# Shaping a minibinder against NifU

The site on the nitrogen fixation protein NifU from Carnobacteriaceae poses a problem of mixed chemistry. Aliphatic and aromatic side chains, which favor burial, lie among charged ones, which need water or a polar partner. A binder has to accommodate both on a largely helical surface.

Target sequence: MGLSKLDQLYRQVILDHSQHPHHYGKLDESTRTIELNNPTCGDVIQLHFLIEDDRITDIRFSGHGCTISKASASMMTDLMVGKTLEEALQLEKQFSLLVQGEEVQDVEELGDAVLLSGVAKFPARIKCATLSWKALEKALAE

Starting minibinder, 92 residues: GEERRAILEELKELVRQIIKLIRNGADIEVIKERINELILIIIIVAPSHEELQEVAKEIMELLEEALSPGTTIKEIEEILEIALNKLEEAKQ

Modelled complex:
């Protein structure tokens, strides 16, 4: 038994998000779509939104990328369903602070995404973690 | 302490598993997927274990090199052997 039980649980949660991503796919009819890439590693994400009354009622992602970018997108889509556009943009700002190693109030509002805070120690992986969140911010800034 | 040693042993075992996949003829996409999973584990455990930060940084740099475009499976195996040695030295 190498890792603590808490570390093993965190590993399991993140690997589940990467191997069995939540909200994976496309929407047949969507309010907005966006594609963003990370030119450094070639990761690509596509987001599809269904937005009604200033609220994200459905969100899906697809594309290809590393384990971290897929897990992050899965965690992000879980978090964003049901959020207003303002709430979603606020959560994106909080996540950006988290992965930069900054203090975040009410960090539990980020759900499973808090488990990615360790990327702050490994700058090469910050772009992987933020790709889906940047795509969301860009799509919602219209 | 004992937690530090346990984590290092787990990281060593994961590296050994990837080397075994290479030697059993796994294709490069399977190998890279497992390396990415190892990177994820390091990201999860390293921040809460200050005594592991230096070796975690060294291992991460090797894993990033292994994932570089154009790196052959033989080169990946060589890099992983170096990582294994560094993990063993740190366990002391």
């Amino acid at each position: 038994m190498g890792l603590s039980k808490l570390d093993q649980l965190y590993r399991q949660v993140i690997l589940d998000h990467s191997q069995h991503p939540h909200h994976y796919g496309k929407l047949d009819e969507s309010t907005r779509t966006i594609e963003l890439n990370n030119p450094t590693c070639g990761d690509v994400i596509q987001l599809h939104f269904l937005i009604e009354d200033d609220r994200i009622t459905d969100i899906r992602f697809s594309g290809h990328g590393c384990t971290i970018s897929k897990a992050s997108a899965s965690m992000m889509t879980d978090l964003m369903v049901g959020k207003t556009l303002e709430e979603a943009l606020q959560l994106e700002k909080q996540f950006s602070l988290l992965v930069q190693g900054e203090e975040v109030q009410d960090v539990e509002e980020l759900g499973d995404a808090v488990l990615l805070s360790g990327v702050a120690k490994f700058p090469a992986r910050i772009k992987c973690a933020t790709l889906s969140w940047k795509a969301l911010e860009k799509a919602l800034a219209e | 302490g004992e937690e530090r040693r346990a984590i290092l042993e787990e990281l060593k075992e994961l590296v050994r598993q990837i080397i075994k996949l290479i030697r059993n003829g796994a294709d490069i996409e399977v190998i890279k997927e497992r390396i990415n999973e190892l990177i994820l584990i390091i990201i999860i455990v390293a921040p809460s274990h200050e005594e592991l930060q230096e070796v975690a940084k060294e291992i991460m740099e090797l894993l990033e090199e292994a994932l570089s475009p154009g790196t052959t499976i033989k080169e990946i195996e060589e890099i992983l052997e170096i990582a294994l040695n560094k993990l063993e030295e740190a366990k002391q």

The binder's second helix supplies most of the starting interface. Its L40, I43 and I44 together cover target Y10, R11, I14, I68, G118, V119 and F122, while its N36 and E37 hydrogen-bond to target R125 and Q19, respectively. From the first and third helices, binder E10 forms a salt bridge with target R11, and binder E64 with target R125.

All structures and binding outcomes here come from computation, and none is measured. Each variant is made from, and compared with, the working design, meaning the best design so far.

1. The first variant combines I43Q and I44Y, and the predicted verdict is a greatly impaired binder. In the starting design, binder I43 rests on target I68, G118, V119 and F122, and binder I44 on target Y10, R11 and I14. The variant cannot be placed reliably on the target. Burying a polar amide, fitting a bulky ring, or both may be responsible.

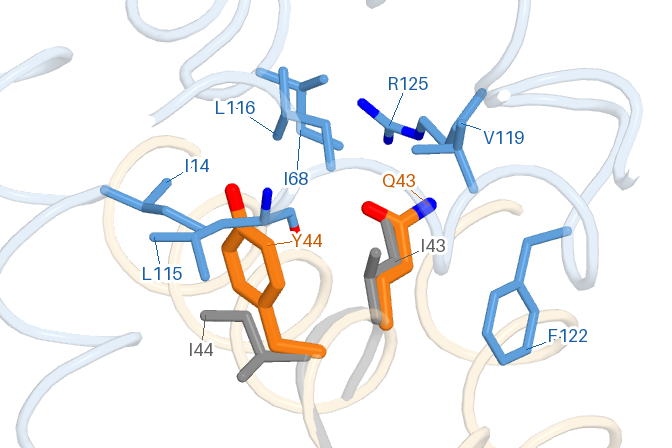
I43Q and I44Y laid onto the earlier pose, with old side chains gray, new ones orange and target residues, including I14, I68 and F122, blue. Dashes in these pictures mark polar contacts in a single prediction; the text goes by what most predictions agree on, which may be fewer bonds.

2. P47L with L67K is predicted to be very detrimental to binding. Binder P47, in the second helix, sits against target G118, while binder L67, in the third, only grazes target R125. No dependable pose emerges. Leucine may crowd the glycine, and lysine may be repelled by the arginine.

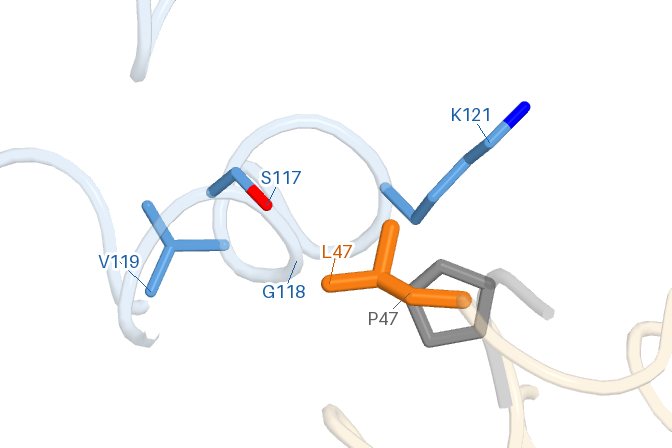
P47L laid onto the earlier pose, beside target S117, G118, V119 and K121.

3. With A46S and H49A, predicted binding is essentially unchanged. Serine keeps the alanine's contact with target F122, while the binder's loop residue 49 loses its hydrogen bond to target D7. That bond seems dispensable here, but with no gain the working design stays as it is.

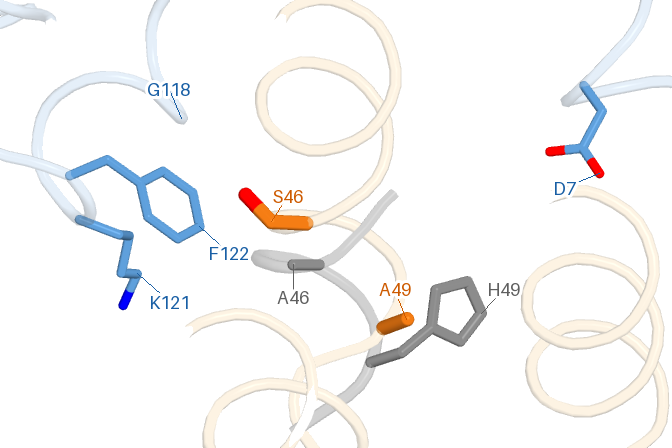
A46S and H49A with target D7, G118, K121 and F122.

4. For the I42V and L67I variant, the computed verdict is an impaired binder. Binder residue 42 still meets target F122, and residue 67 remains at the fringe of target R125. Elsewhere, binder I7 and E10 lose their packing against target L3. That loss, or valine's smaller surface, could account for the decline.

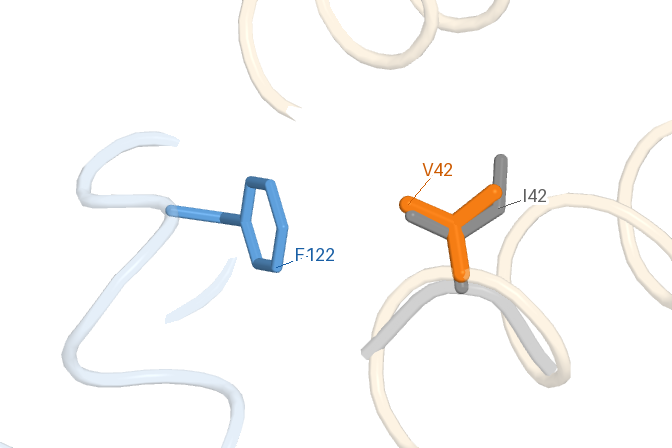
I42V beside target F122.

5. I43Y with S48Y is expected to harm binding severely. Binder I43 fits against the nonpolar patch around target V119, whereas S48 hardly reaches target D7. With both tyrosines, the binder has no reliable placement. Together with the glutamine variant, this suggests that position 43 prefers a compact nonpolar group, although neither replacement is tested alone.

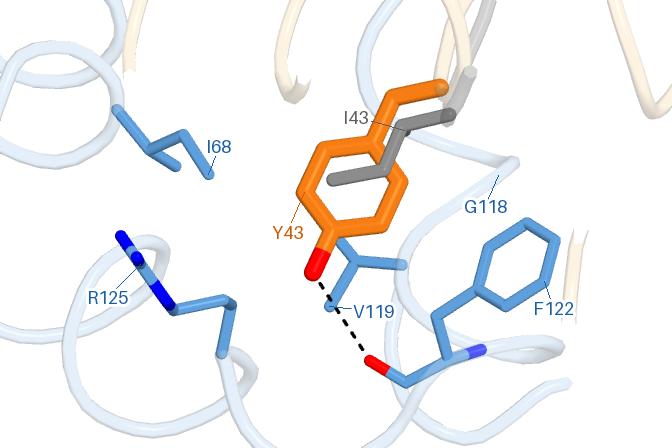
I43Y among target I68, G118, V119, F122 and R125.

6. With L40F and I43V, predicted binding improves. Binder L40 contacts target I14, and phenylalanine extends that contact to target V13, T67, I68, A71 and L116. Binder V43 gives up target I68 but retains G118, V119 and F122. The replacements may be complementary, with the smaller side chain leaving room for the ring. Both enter the working design.

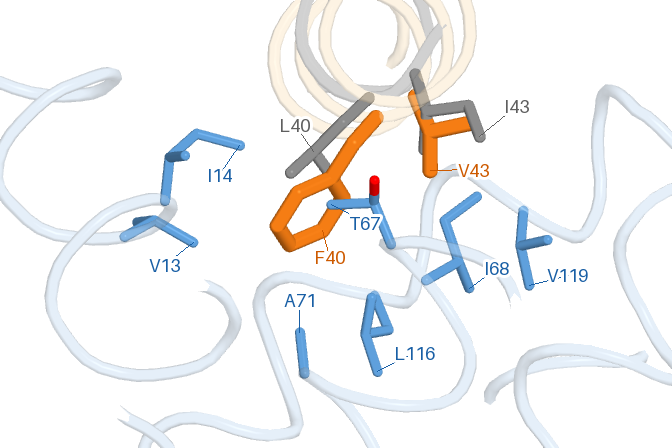
L40F and I43V with target V13, I14, T67, I68, A71, L116 and V119.

7. The F40M and L67I variant is modelled as a much poorer binder. Methionine keeps target I14, T67 and I68 and adds L15, but loses the ring's contacts with target V13, A71 and L116. Binder residue 67 still only skims target R125. Lost packing is a plausible cause, though L67I also appears in an earlier setback and may contribute.

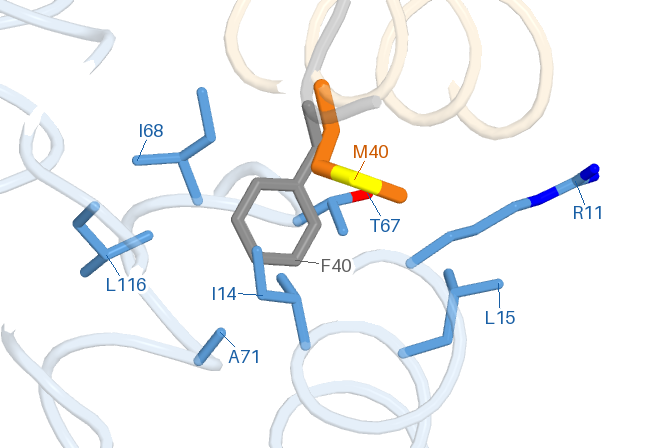
F40M with target I14, L15, T67, I68, A71 and L116.

8. E37I with F40M is predicted to be detrimental relative to the working design. Isoleucine cannot make the glutamate's hydrogen bond to target Q19 and offers little packing in exchange. Methionine again misses target V13, A71 and L116. Either loss could matter, and the contacts do not clearly explain why this decline is milder than the previous one.

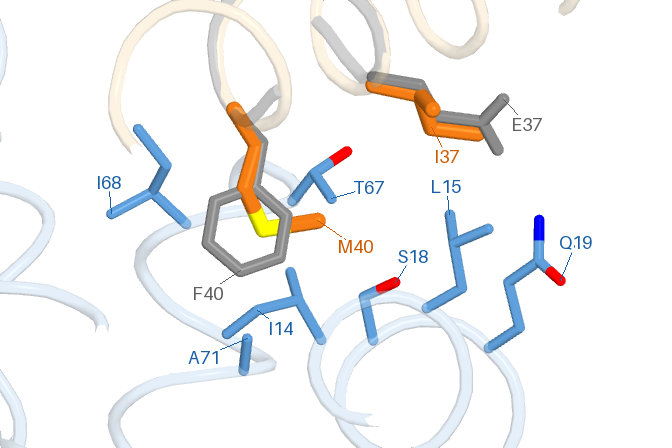
E37I and F40M near target I14, L15, Q19, T67 and I68.

9. With E37Q and M60S, computed binding deteriorates. Glutamine can form hydrogen bonds, yet here it loses the one from binder E37 to target Q19. In the third helix, serine still contacts target F122, but has far less nonpolar surface than methionine. Both changes are reasonable suspects.

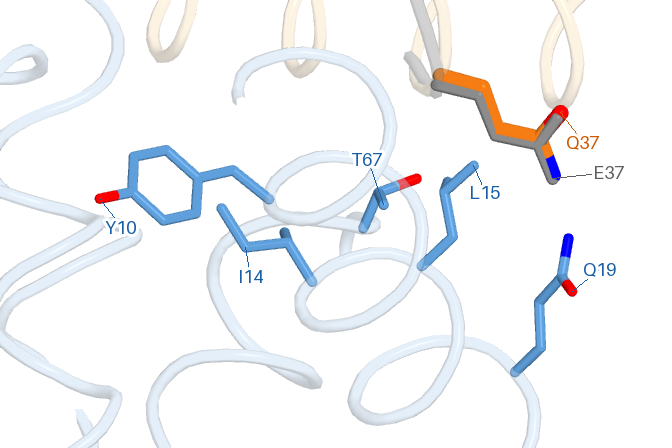
E37Q with target Y10, I14, L15, Q19 and T67.

10. For N36I with E37D, the predicted verdict is a severely impaired binder. In the working design, binder N36 and E37 hydrogen-bond to target R125 and Q19, and the variant yields no trustworthy pose. Isoleucine has no polar group to offer the arginine, and aspartate has a shorter reach than glutamate.

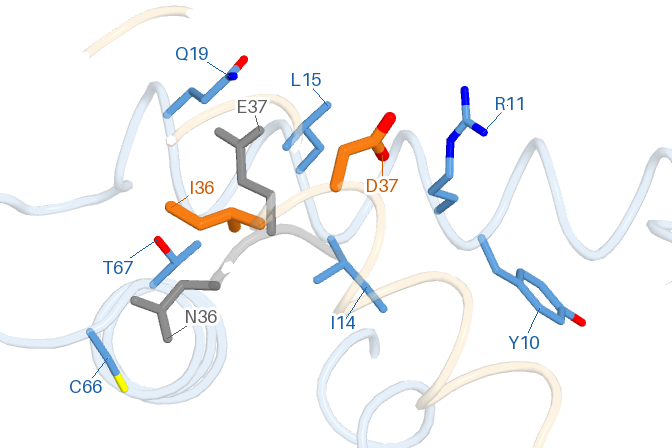
N36I and E37D near target I14, L15, Q19, C66 and T67.

11. N36S with E37D is expected to be neutral for binding. The hydrogen bonds to target R125 and Q19 give way to bonds from both new residues to target T67. This variant differs from the previous one only at binder position 36, so serine clearly outperforms isoleucine in this setting, probably because it is small and polar. Neither replacement is carried forward.

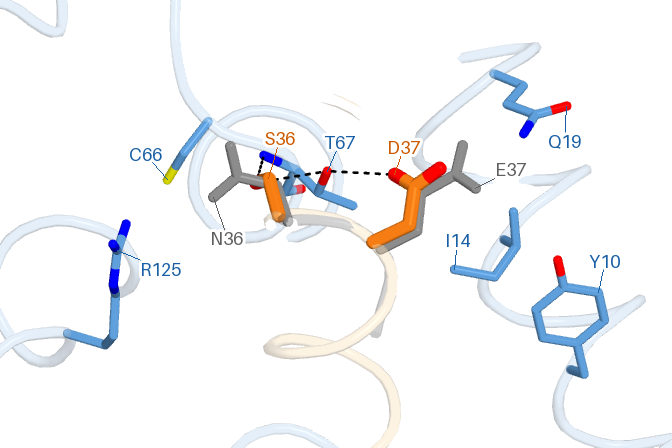
N36S and E37D with target Q19, C66, T67 and R125.

12. With E3W and I39Y, predicted binding deteriorates sharply. Binder E3, in the first helix, has no persistent target contact in the working design, while I39 lies against target R125. The variant's placement is too uncertain to read. Crowding by tyrosine is one possibility, but an effect of tryptophan cannot be excluded.

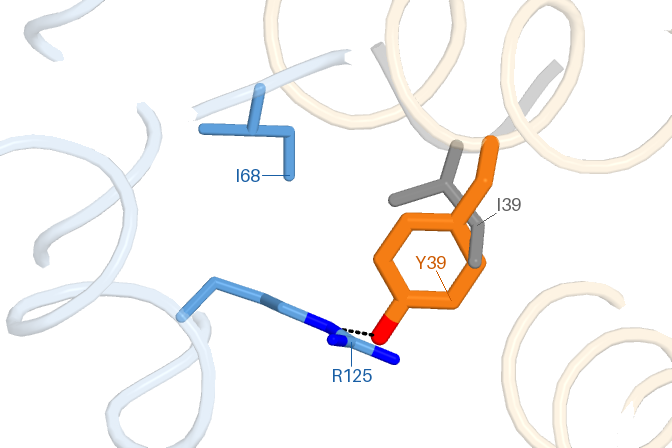
I39Y beside target I68 and R125.

13. The F40K and I41A variant is computed to be a far poorer binder. Binder F40 occupies the largely nonpolar patch around target I14 and I68, and I41 contacts target Y10. No convincing complex emerges after the change. Lysine would bring a charge into that patch, while alanine would remove packing surface next to it.

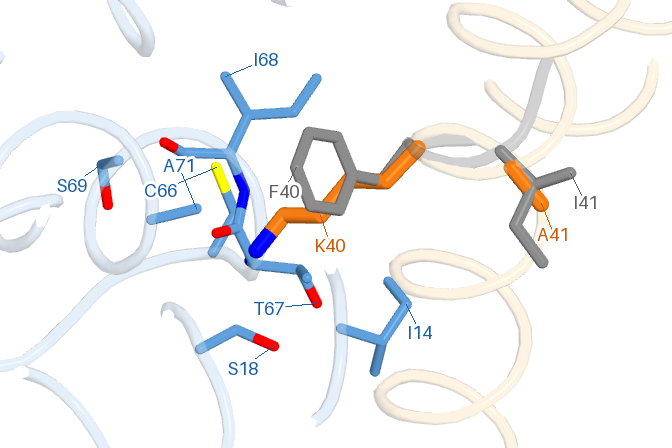
F40K and I41A laid onto the earlier pose, near target I14, T67, I68 and A71.

14. E33H with I39R is predicted to be strongly detrimental to binding. Binder E33 only brushes target T67, whereas I39 leans on target R125. The variant has no reliable pose, but repulsion between the two arginines is plausible. Both arginine and tyrosine are larger and more polar than isoleucine, which may be the shared difficulty at position 39.

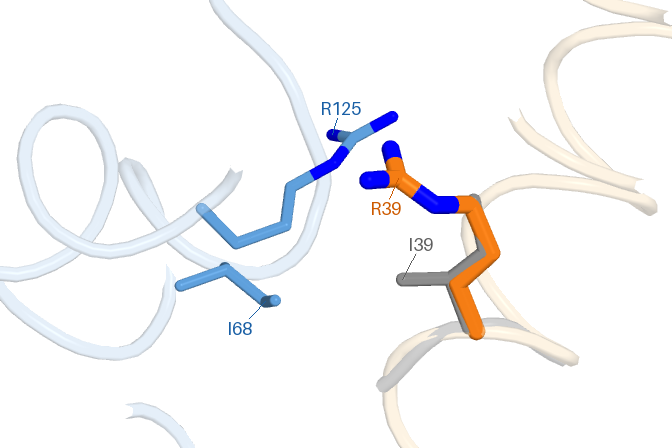
I39R laid onto the earlier pose, beside target I68 and R125.

15. With E37D and F40V, modelled binding stays about the same. Aspartate loses the bond to target Q19, and valine replaces the ring's broad contact with packing on target R11, I14 and T67. The binder shifts: its N36 releases target R125, while its I41 gains target L3 and its I44 gains target D7 and R11. This repacking may offset the losses. The working design is unchanged.

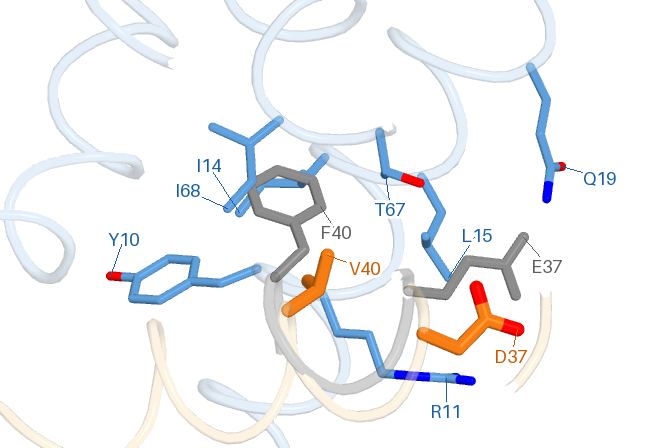
E37D and F40V with target R11, I14, L15, Q19 and T67.

16. For E33D with P47L, the computed verdict is a greatly impaired binder. Binder E33 is marginal to target T67, P47 rests on target G118, and the variant cannot be positioned with confidence. P47L now accompanies large losses with two different partners, which suggests that the close approach to glycine suits proline better than leucine.

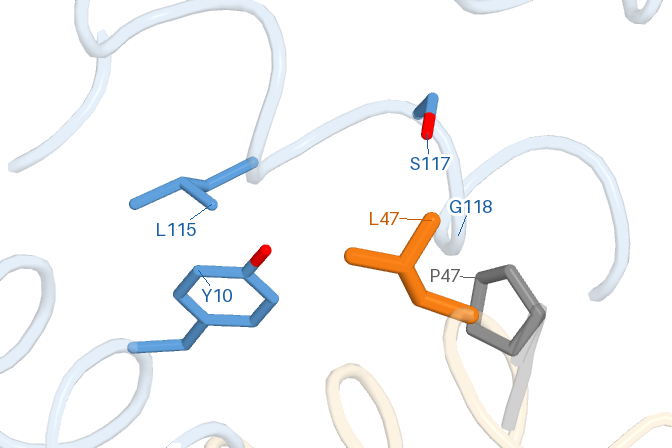
P47L with target Y10, L115, S117 and G118.

17. F40V with S48R is predicted to be beneficial for binding. Valine retains only target I14 and T67 from the ring's contacts, but arginine forms a salt bridge with target D7, where serine has no lasting contact. The pose shifts, bringing binder E10 and I41 against target L3. Since F40V with E37D is neutral, the salt bridge is an attractive explanation, though it is not isolated. Both replacements join the working design.

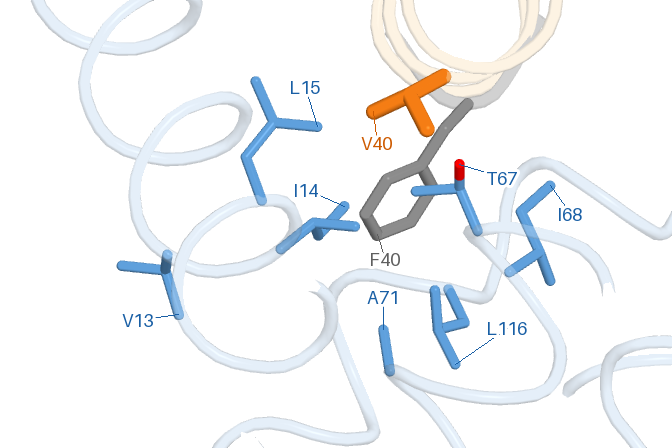
F40V among target V13, I14, L15, T67, I68, A71 and L116.

18. With N36E and I41V, predicted binding improves. In the shifted pose, binder N36 makes only glancing contact with target C66, T67 and R125. Glutamate packs against C66 and forms a salt bridge with R125, while binder V41 preserves the isoleucine's contacts with target L3 and R11. The added reach and negative charge probably help, although valine may contribute. Both replacements are kept.

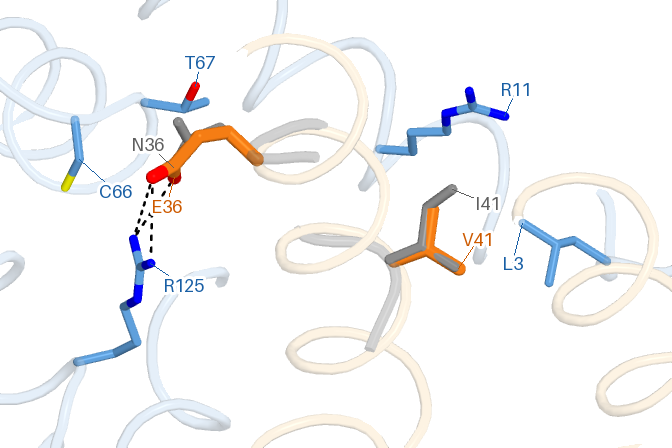
N36E and I41V with target L3, R11, C66, T67 and R125.

The best design overall carries N36E, L40V, I41V, I43V and S48R. It is predicted to bind far better than the start, and its interface is modelled with confidence.

Final sequence: GEERRAILEELKELVRQIIKLIRNGADIEVIKERIEELIVVIVIVAPRHEELQEVAKEIMELLEEALSPGTTIKEIEEILEIALNKLEEAKQ

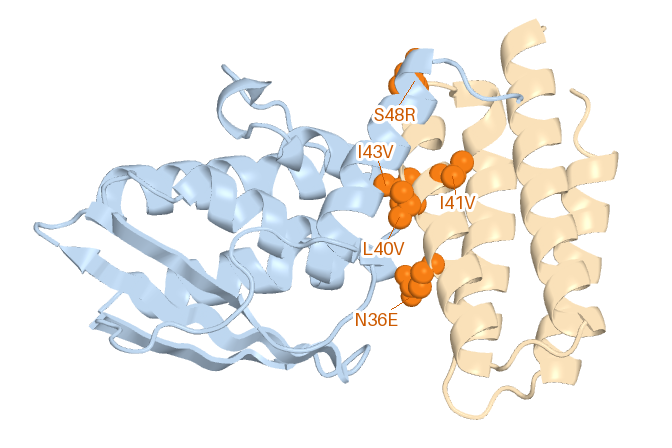
The final complex, with the target pale blue, the binder pale orange and side chains that differ from the start as orange spheres.

For this target, the predictions favor a second helix with a compact nonpolar face. Valines at binder positions 40, 41 and 43, with I42 and I44, cover the surface from target L3 and I14 to V119 and F122, and binder M60 adds packing on F122. Position 40 depends on its context: phenylalanine serves in one pose and valine in a shifted one, while variants with methionine or lysine fare worse.

Around that face, the predictions favor complementary polar groups: binder E36 and E64 against target R125, binder R48 against target D7, and binder E37 bonded to target Q19. Aspartate at 37 is tolerated in some combinations.

They disfavor isoleucine at binder position 36, and variants with isoleucine or glutamine at 37, tyrosine or arginine at 39, glutamine or tyrosine at 43, or leucine in place of P47. Because the replacements come in pairs, most of these preferences remain inferences about the individual positions.